# Side-chain replacements in a minibinder against a Commensalibacter acetyltransferase

The target was [ribosomal protein bS18]-alanine N-acetyltransferase from Commensalibacter.

Target sequence: MAIEFLSHIGEELAVELSLIHMAAFPEKQGWKGKDIHELLEISFHHLVVDYDASNQVNGFLLYSLILDEAEILTFCVDPVKQHQGVGTTLLNVFFTKMREKQVKIVLLDVAENNLAAVNLYYRLGFSLNGRRSNYYENKIDALLMSLSL

Starting binder sequence: NKLSPSQEAINKILIRDLKMLKKQFKKEASELGDEQAAENAKIVKKLIKKAKKRELTMKDLEKLMKQKLSPDAQELLDFVVEAQQFMDKLAQ

The two are predicted to dock like this:
């Protein structure tokens, strides 16, 4: 297992990440490889990827970093690899890097019905700060959560 | 107007950058008595409204871009400009 921080990726990796994203997020919430590639062209967007021993992606986290604030833009683990600690490991490595960069707060939005992610974020110390009504399809709200570092 | 996922994410970040810039100007107005910073906070409030309507343009930023800003405010404006330039690029 190898975790890597990246600021630029090729189209091949972007497609690989897209396939995982589409598998992890149901009902047309998946991102296309083009969208992932474009998002990483912005200078303050970054990527954390976890690779298995065969250099296949286990999961990834895409984030923005602006001054002392970070926002997780998306976070997912290959559904086949879930419940193996990949998600917790990715987040803990990410938090360690953010503390090293003197980040004060991590922000995210998460679908209210993504109970696994919501529960994980609460266990990691995130607090609920707000809600966006009907943010996702089928009138599902987004929970706005933050973690002070 | 329906944005692609990348356009939606960038517009959300643009609004966040603008909110951080407004907060910085309000801090300068209250802590330093900077009257121009107070006026700039009002300008940024209008820019946030335009960004939420997806109507913000590079021309809207020109008034702030022509000013001599504090280093912290200038850095935040630079992020706003970069995000808006990407929005313009993706719209082509």
């Amino acid at each position: 297992m190898a975790i890597e921080f990246l600021s630029h990726i090729g189209e091949e990796l972007a497609v690989e990440l897209s396939l995982i994203h589409m598998a992890a997020f149901p009902e047309k919430q998946g991102w296309k490889g083009k969208d992932i590639h474009e998002l990483l062209e912005i200078s303050f967007h970054h990527l954390v990827v976890d690779y298995d021993a065969s250099n296949q992606v286990n999961g990834f986290l895409l984030y923005s970093l602006i001054l002392d604030e970070a926002e997780i833009l998306t976070f997912c683990v290959d559904p086949v690899k879930q419940h193996q600690g990949v998600g917790t490991t990715l987040l803990n490595v990410f938090f360690t890097k953010m503390r090293e960069k003197q980040v004060k707060i991590v922000l995210l939005d998460v679908a209210e019905n993504n109970l696994a992610a919501v529960n994980l974020y609460y266990r990691l110390g995130f607090s609920l700060n707000g809600r966006r009504s009907n943010y996702y399809e089928n009138k599902i709200d987004a929970l706005l959560m933050s973690l002070s570092l | 107007n329906k944005l692609s996922p990348s356009q939606e994410a960038i517009n959300k970040i643009l609004i966040r950058d603008l909110k951080m810039l407004k907060k910085q100007f309000k801090k300068e107005a209250s802590e330093l008595g900077d009257e121009q910073a107070a006026e700039n906070a009002k300008i940024v409030k209008k820019l946030i409204k335009k960004a939420k309507k997806r109507e913000l343009t590079m021309k809207d930023l020109e008034k702030l871009m022509k000013q001599k800003l504090s280093p912290d405010a200038q850095e935040l404006l630079d992020f706003v400009v970069e995000a808006q330039q990407f929005m313009d690029k993706l719209a082509q």

All structures and outcomes here were computed, and none was measured in an assay.

## Variant 1: R16H+E82S

The binder was modified through R16H+E82S, and its predicted affinity fell. In the starting design, which remained the baseline, R16 on helix 1 formed a salt bridge with target E71 and lay against L107. Binder E82, on helix 4, hydrogen-bonded to the side chain and backbone of target S43. The variant could not be placed reliably. Its shorter side chains may have fallen short of those partners, but their effects could not be separated.

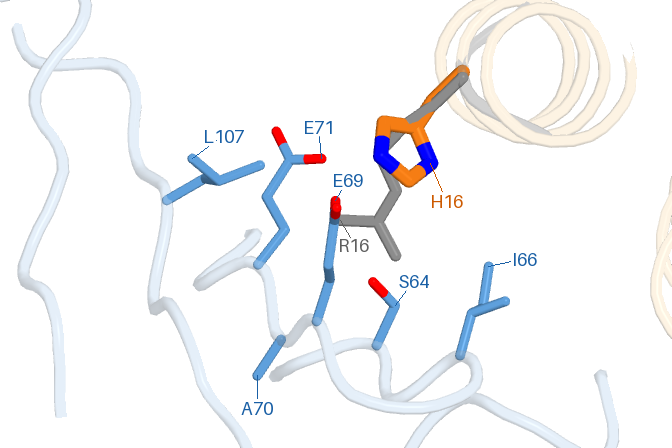
R16H overlaid on the earlier pose near target E71 and L107, with the old side chain gray, the new one orange and target residues blue. Dashes in these pictures mark polar contacts in a single prediction; a bond that most other predictions lack is treated as absent in the text.

## Variant 2: D17E+E82K

Introducing D17E+E82K decreased the binder's computed affinity. D17 had only grazed target F44 and I66, while E82 had engaged target S43 and F44. Again no dependable pose emerged. Keeping a charge beside hydrophobic residues, disturbing the bonds to S43, or both could have been responsible. Neither replacement was kept.

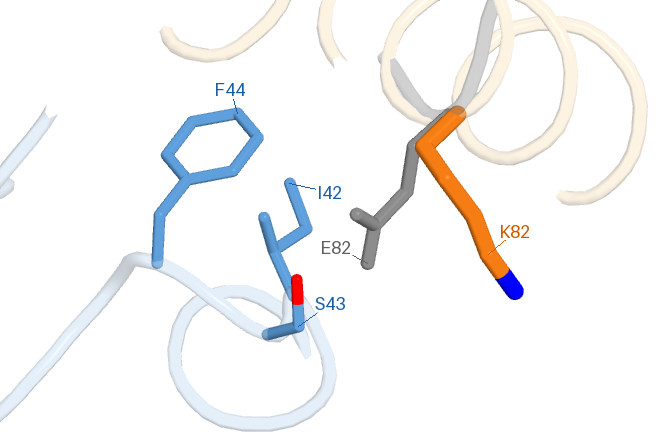
E82K superimposed on the earlier pose beside target I42, S43 and F44.

## Variant 3: L76G

L76G weakened predicted binding and was dropped. The leucine, on helix 4, had rested against target L67, and the variant's placement was uncertain. Glycine has no side chain to cover that loop residue and tends to destabilize helices, so either effect may have contributed.

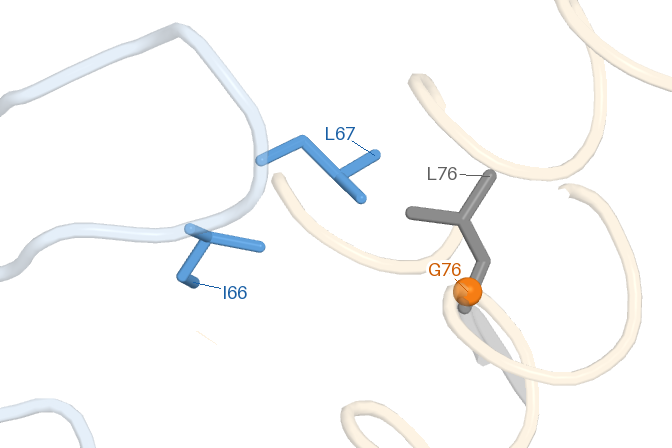
L76G next to target I66 and L67.

## Variant 4: D17A

Compared with the baseline, D17A produced far tighter modelled binding. The aspartate on helix 1 had brushed target F44 and I66, and alanine scarcely reached I66, so added packing was an unlikely cause. More plausibly, the gain came from removing a carboxylate beside a hydrophobic patch on an acidic surface. Binder R16 also gained a salt bridge with target E69. This variant became the baseline.

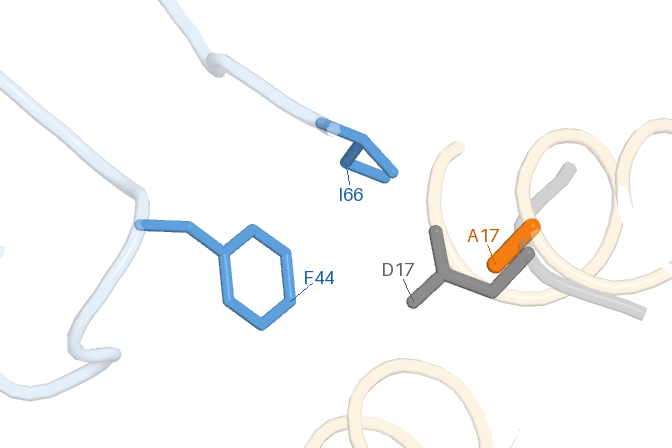
D17A beside target F44 and I66.

## Variant 5: S6K

The sequence containing S6K was predicted to bind far more loosely and was discarded. Serine, near the start of helix 1, had hydrogen-bonded to target D35 and E38. Lysine formed salt bridges with the same acids, but binder P5 lost contact with target W31 and D35, and binder A9 with target L39. The longer side chain probably held this end of the helix away, at a cost that charge pairing could not repay.

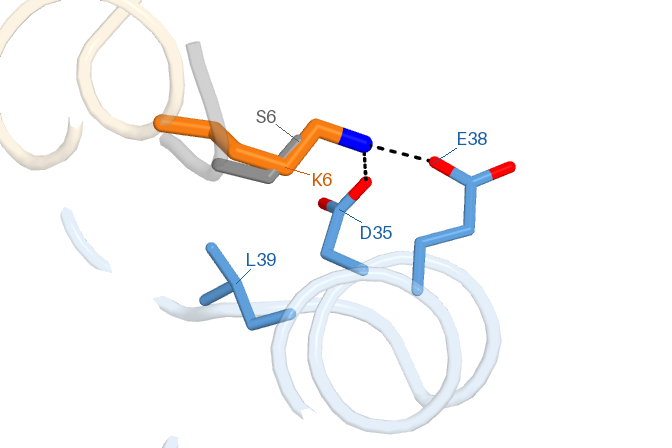
S6K among target D35, E38 and L39.

## Variant 6: P5V+I10V

Swapping in P5V+I10V left a weaker predicted binder, so the baseline stood. V5 preserved proline's contacts with target W31 and D35, whereas V10 retained target I42 but no longer reached L39. Packing also disappeared between binder S6 and target D35, and between binder I13 and target L73. This suggested a looser fit along helix 1, though neither replacement was tested alone.

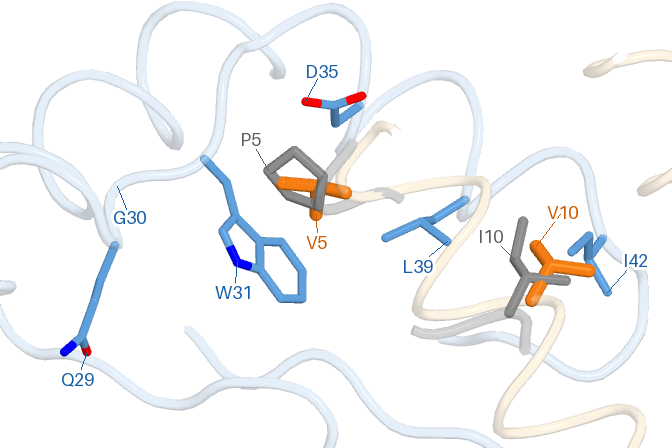
P5V+I10V with target W31, D35, L39 and I42.

## Variant 7: L76I

With L76I, the binder's expected affinity held roughly steady. Isoleucine met target L67 just as leucine had. Together with the glycine result, this implied that having a hydrophobic side chain mattered more than its branching. The baseline kept L76.

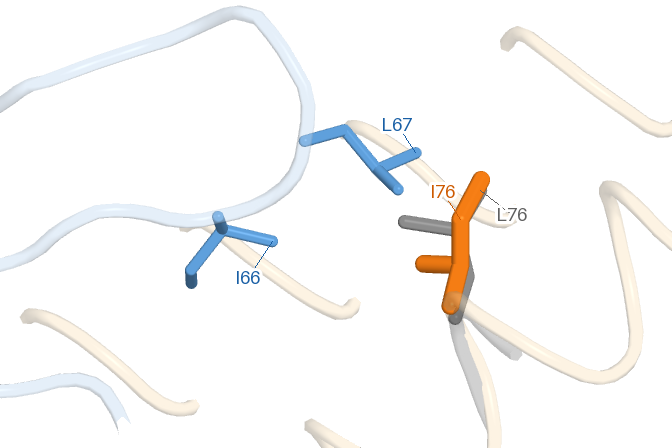
L76I alongside target I66 and L67.

## Variant 8: A9V

Introducing A9V increased predicted affinity. Alanine on helix 1 had touched only target L39, while valine also reached W31 and L73. Its extra methyl groups apparently filled spare room among these hydrophobic side chains. A9V joined D17A in the baseline.

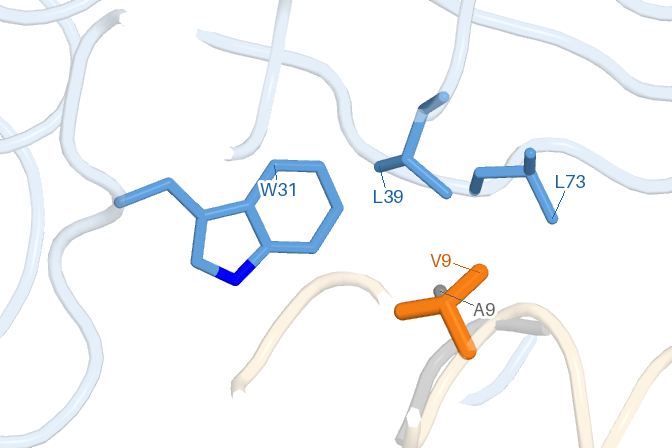
A9V amid target W31, L39 and L73.

## Variant 9: S4T+I13Y

S4T+I13Y greatly weakened computed binding and was not carried forward. At binder loop position 4, either residue merely skimmed target D35. I13 had packed against target F44 and L73; tyrosine kept F44 but exchanged L73 for S64 and I66. Binder S6 also lost a backbone hydrogen bond to target D35. The bulky ring may have shifted helix 1, although a contribution from S4T could not be excluded.

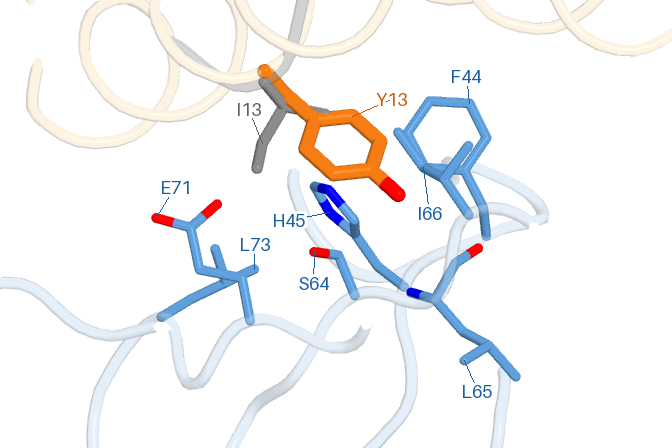
I13Y near target F44, S64, I66 and L73.

## Variant 10: I13Q+F79P

Against the baseline, I13Q+F79P produced tighter predicted binding. Glutamine gave up target F44, stayed against L73 and added hydrogen bonds to S64 and E71 on the target's strands. A slim side chain with a polar tip seemed well suited to that mixed surface.

On helix 4, P79 retained phenylalanine's contacts with target F44 and I66 but not L67. Elsewhere, binder E82 gained packing against target I42, and binder K12 came near the similarly charged target R132. Proline usually strains a helix, making it tempting to credit glutamine, but no variant isolated either replacement. Both entered the baseline.

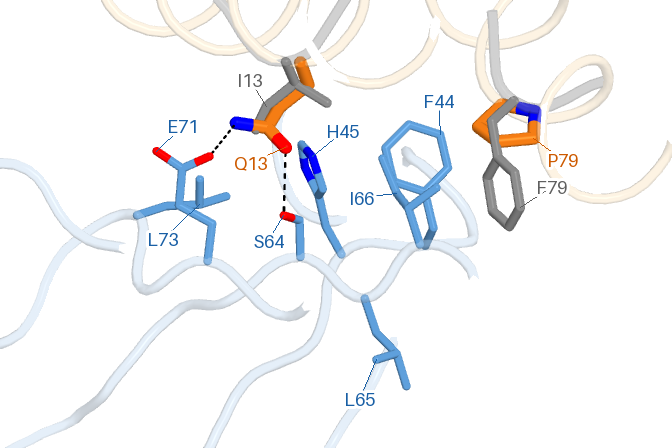
I13Q+F79P with target F44, S64, I66, E71 and L73.

## Variant 11: S4T+P79V

The sequence containing S4T+P79V bound about as tightly in the model and was not adopted. T4 stayed marginal to target D35, and valine covered target F44 and I66 as proline had. Binder R16 traded target I66 for L107, while binder D72 picked up target L67. Unless the replacements offset each other, proline itself was not essential at position 79.

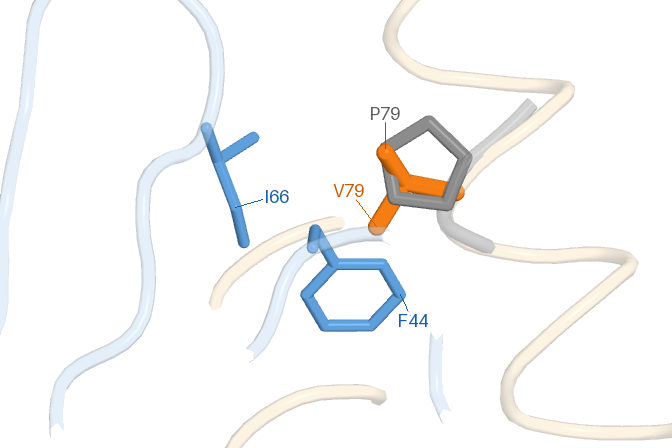
P79V beside target F44 and I66.

## Variant 12: R16K

Swapping in R16K left a roughly equal binder by prediction. Lysine maintained the salt bridge with target E71 but lacked arginine's hydrogen bond to S64 and contact with I66. Positive charge therefore looked like the main contribution at this position. The baseline retained arginine.

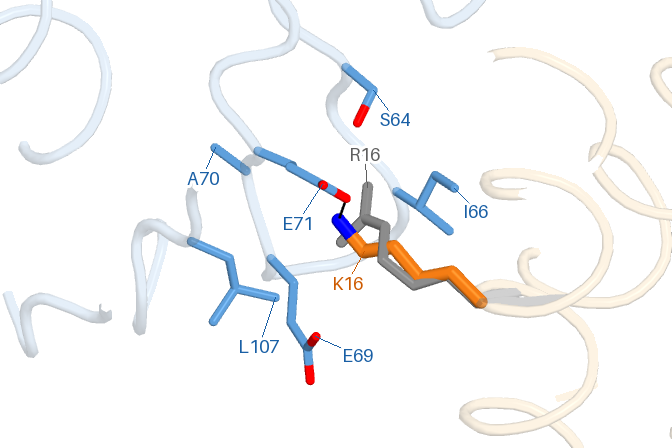
R16K near target S64, I66 and E71.

## Variant 13: P5I

The binder was modified through P5I, and its computed affinity hardly moved. Isoleucine sat against target W31 and D35, as proline had, suggesting that the start of helix 1 could accept another nonpolar shape. P5 stayed in the baseline.

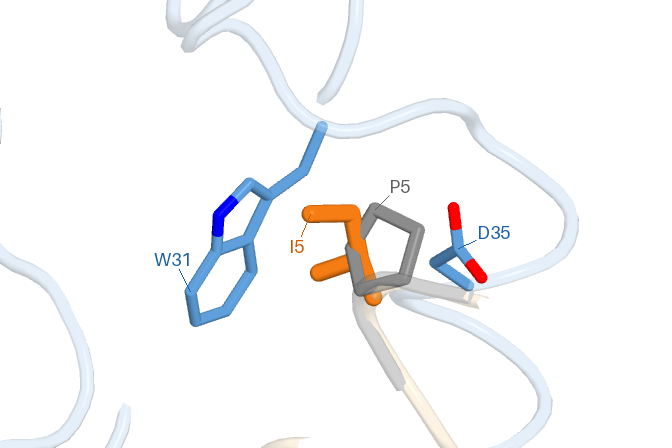
P5I next to target W31 and D35.

## Variant 14: K12L

Introducing K12L left predicted affinity essentially unchanged. Lysine on helix 1 had formed a salt bridge with target D109 while lying close to R132. Leucine gave up both the attraction and the likely repulsion, and leaned on target Y135 instead. These changes may have cancelled out, and K12 was kept.

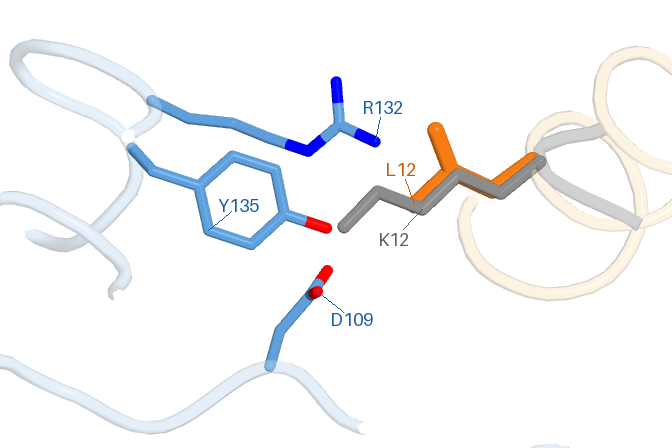
K12L among target D109, R132 and Y135.

## Variant 15: R16D

R16D weakened modelled binding and was set aside. Aspartate lost arginine's contacts with target S64 and I66 and put a negative charge near E71, the former salt-bridge partner. On helix 4, binder E75 also parted from target L67, and binder F86 from target E41. Given that lysine had been tolerated, charge reversal was the likeliest explanation.

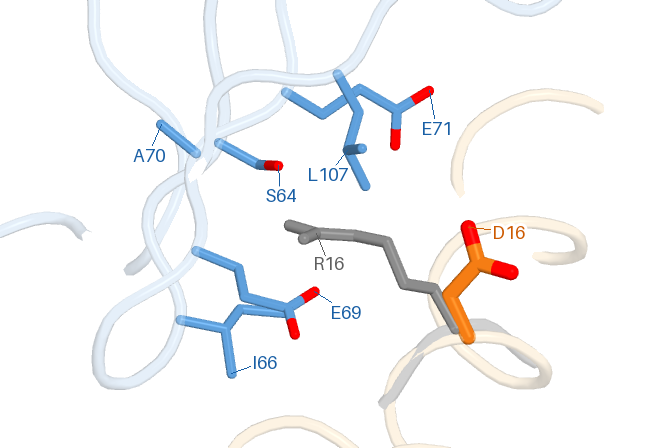
R16D near target S64, E69 and E71.

## The resulting design

The best design overall was variant 10, carrying A9V+I13Q+D17A+F79P. It was predicted to bind far better than the starting design, and its interface was modelled with confidence.

Final sequence: NKLSPSQEVINKQLIRALKMLKKQFKKEASELGDEQAAENAKIVKKLIKKAKKRELTMKDLEKLMKQKLSPDAQELLDPVVEAQQFMDKLAQ

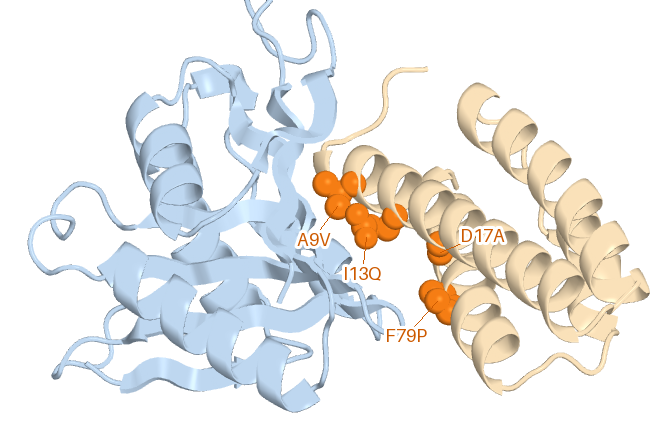
The whole final complex, with the target pale blue, the binder pale orange and side chains that differ from the start as orange spheres.

## What the predictions favored

Binder helices 1 and 4 carried the interface. On helix 1, the predictions favored a small hydrogen-bonding residue at position 6 for target D35 and E38. Around it, proline or isoleucine at 5, valine at 9 and isoleucine at 10 covered target W31, L39, I42 and L73. Further along, the preferred set was glutamine at 13 (tested only alongside a change at 79) for target S64 and E71, a positive charge at 16 for E71, and a small, uncharged alanine at 17. Position 12 accepted lysine or leucine.

On helix 4, the favored designs had leucine or isoleucine at 76 for target L67, a compact nonpolar residue at 79 for target F44 and I66, and glutamate at 82 for target S43. Binder M20, E75, F86 and L90 also made contact but were never varied.

The predictions argued against lysine at 6, aspartate at 16 or 17, and glycine at 76. With less certainty, because the replacements came in pairs, they also discouraged tyrosine at 13, a shorter side chain at 10, and giving up the glutamate at 82.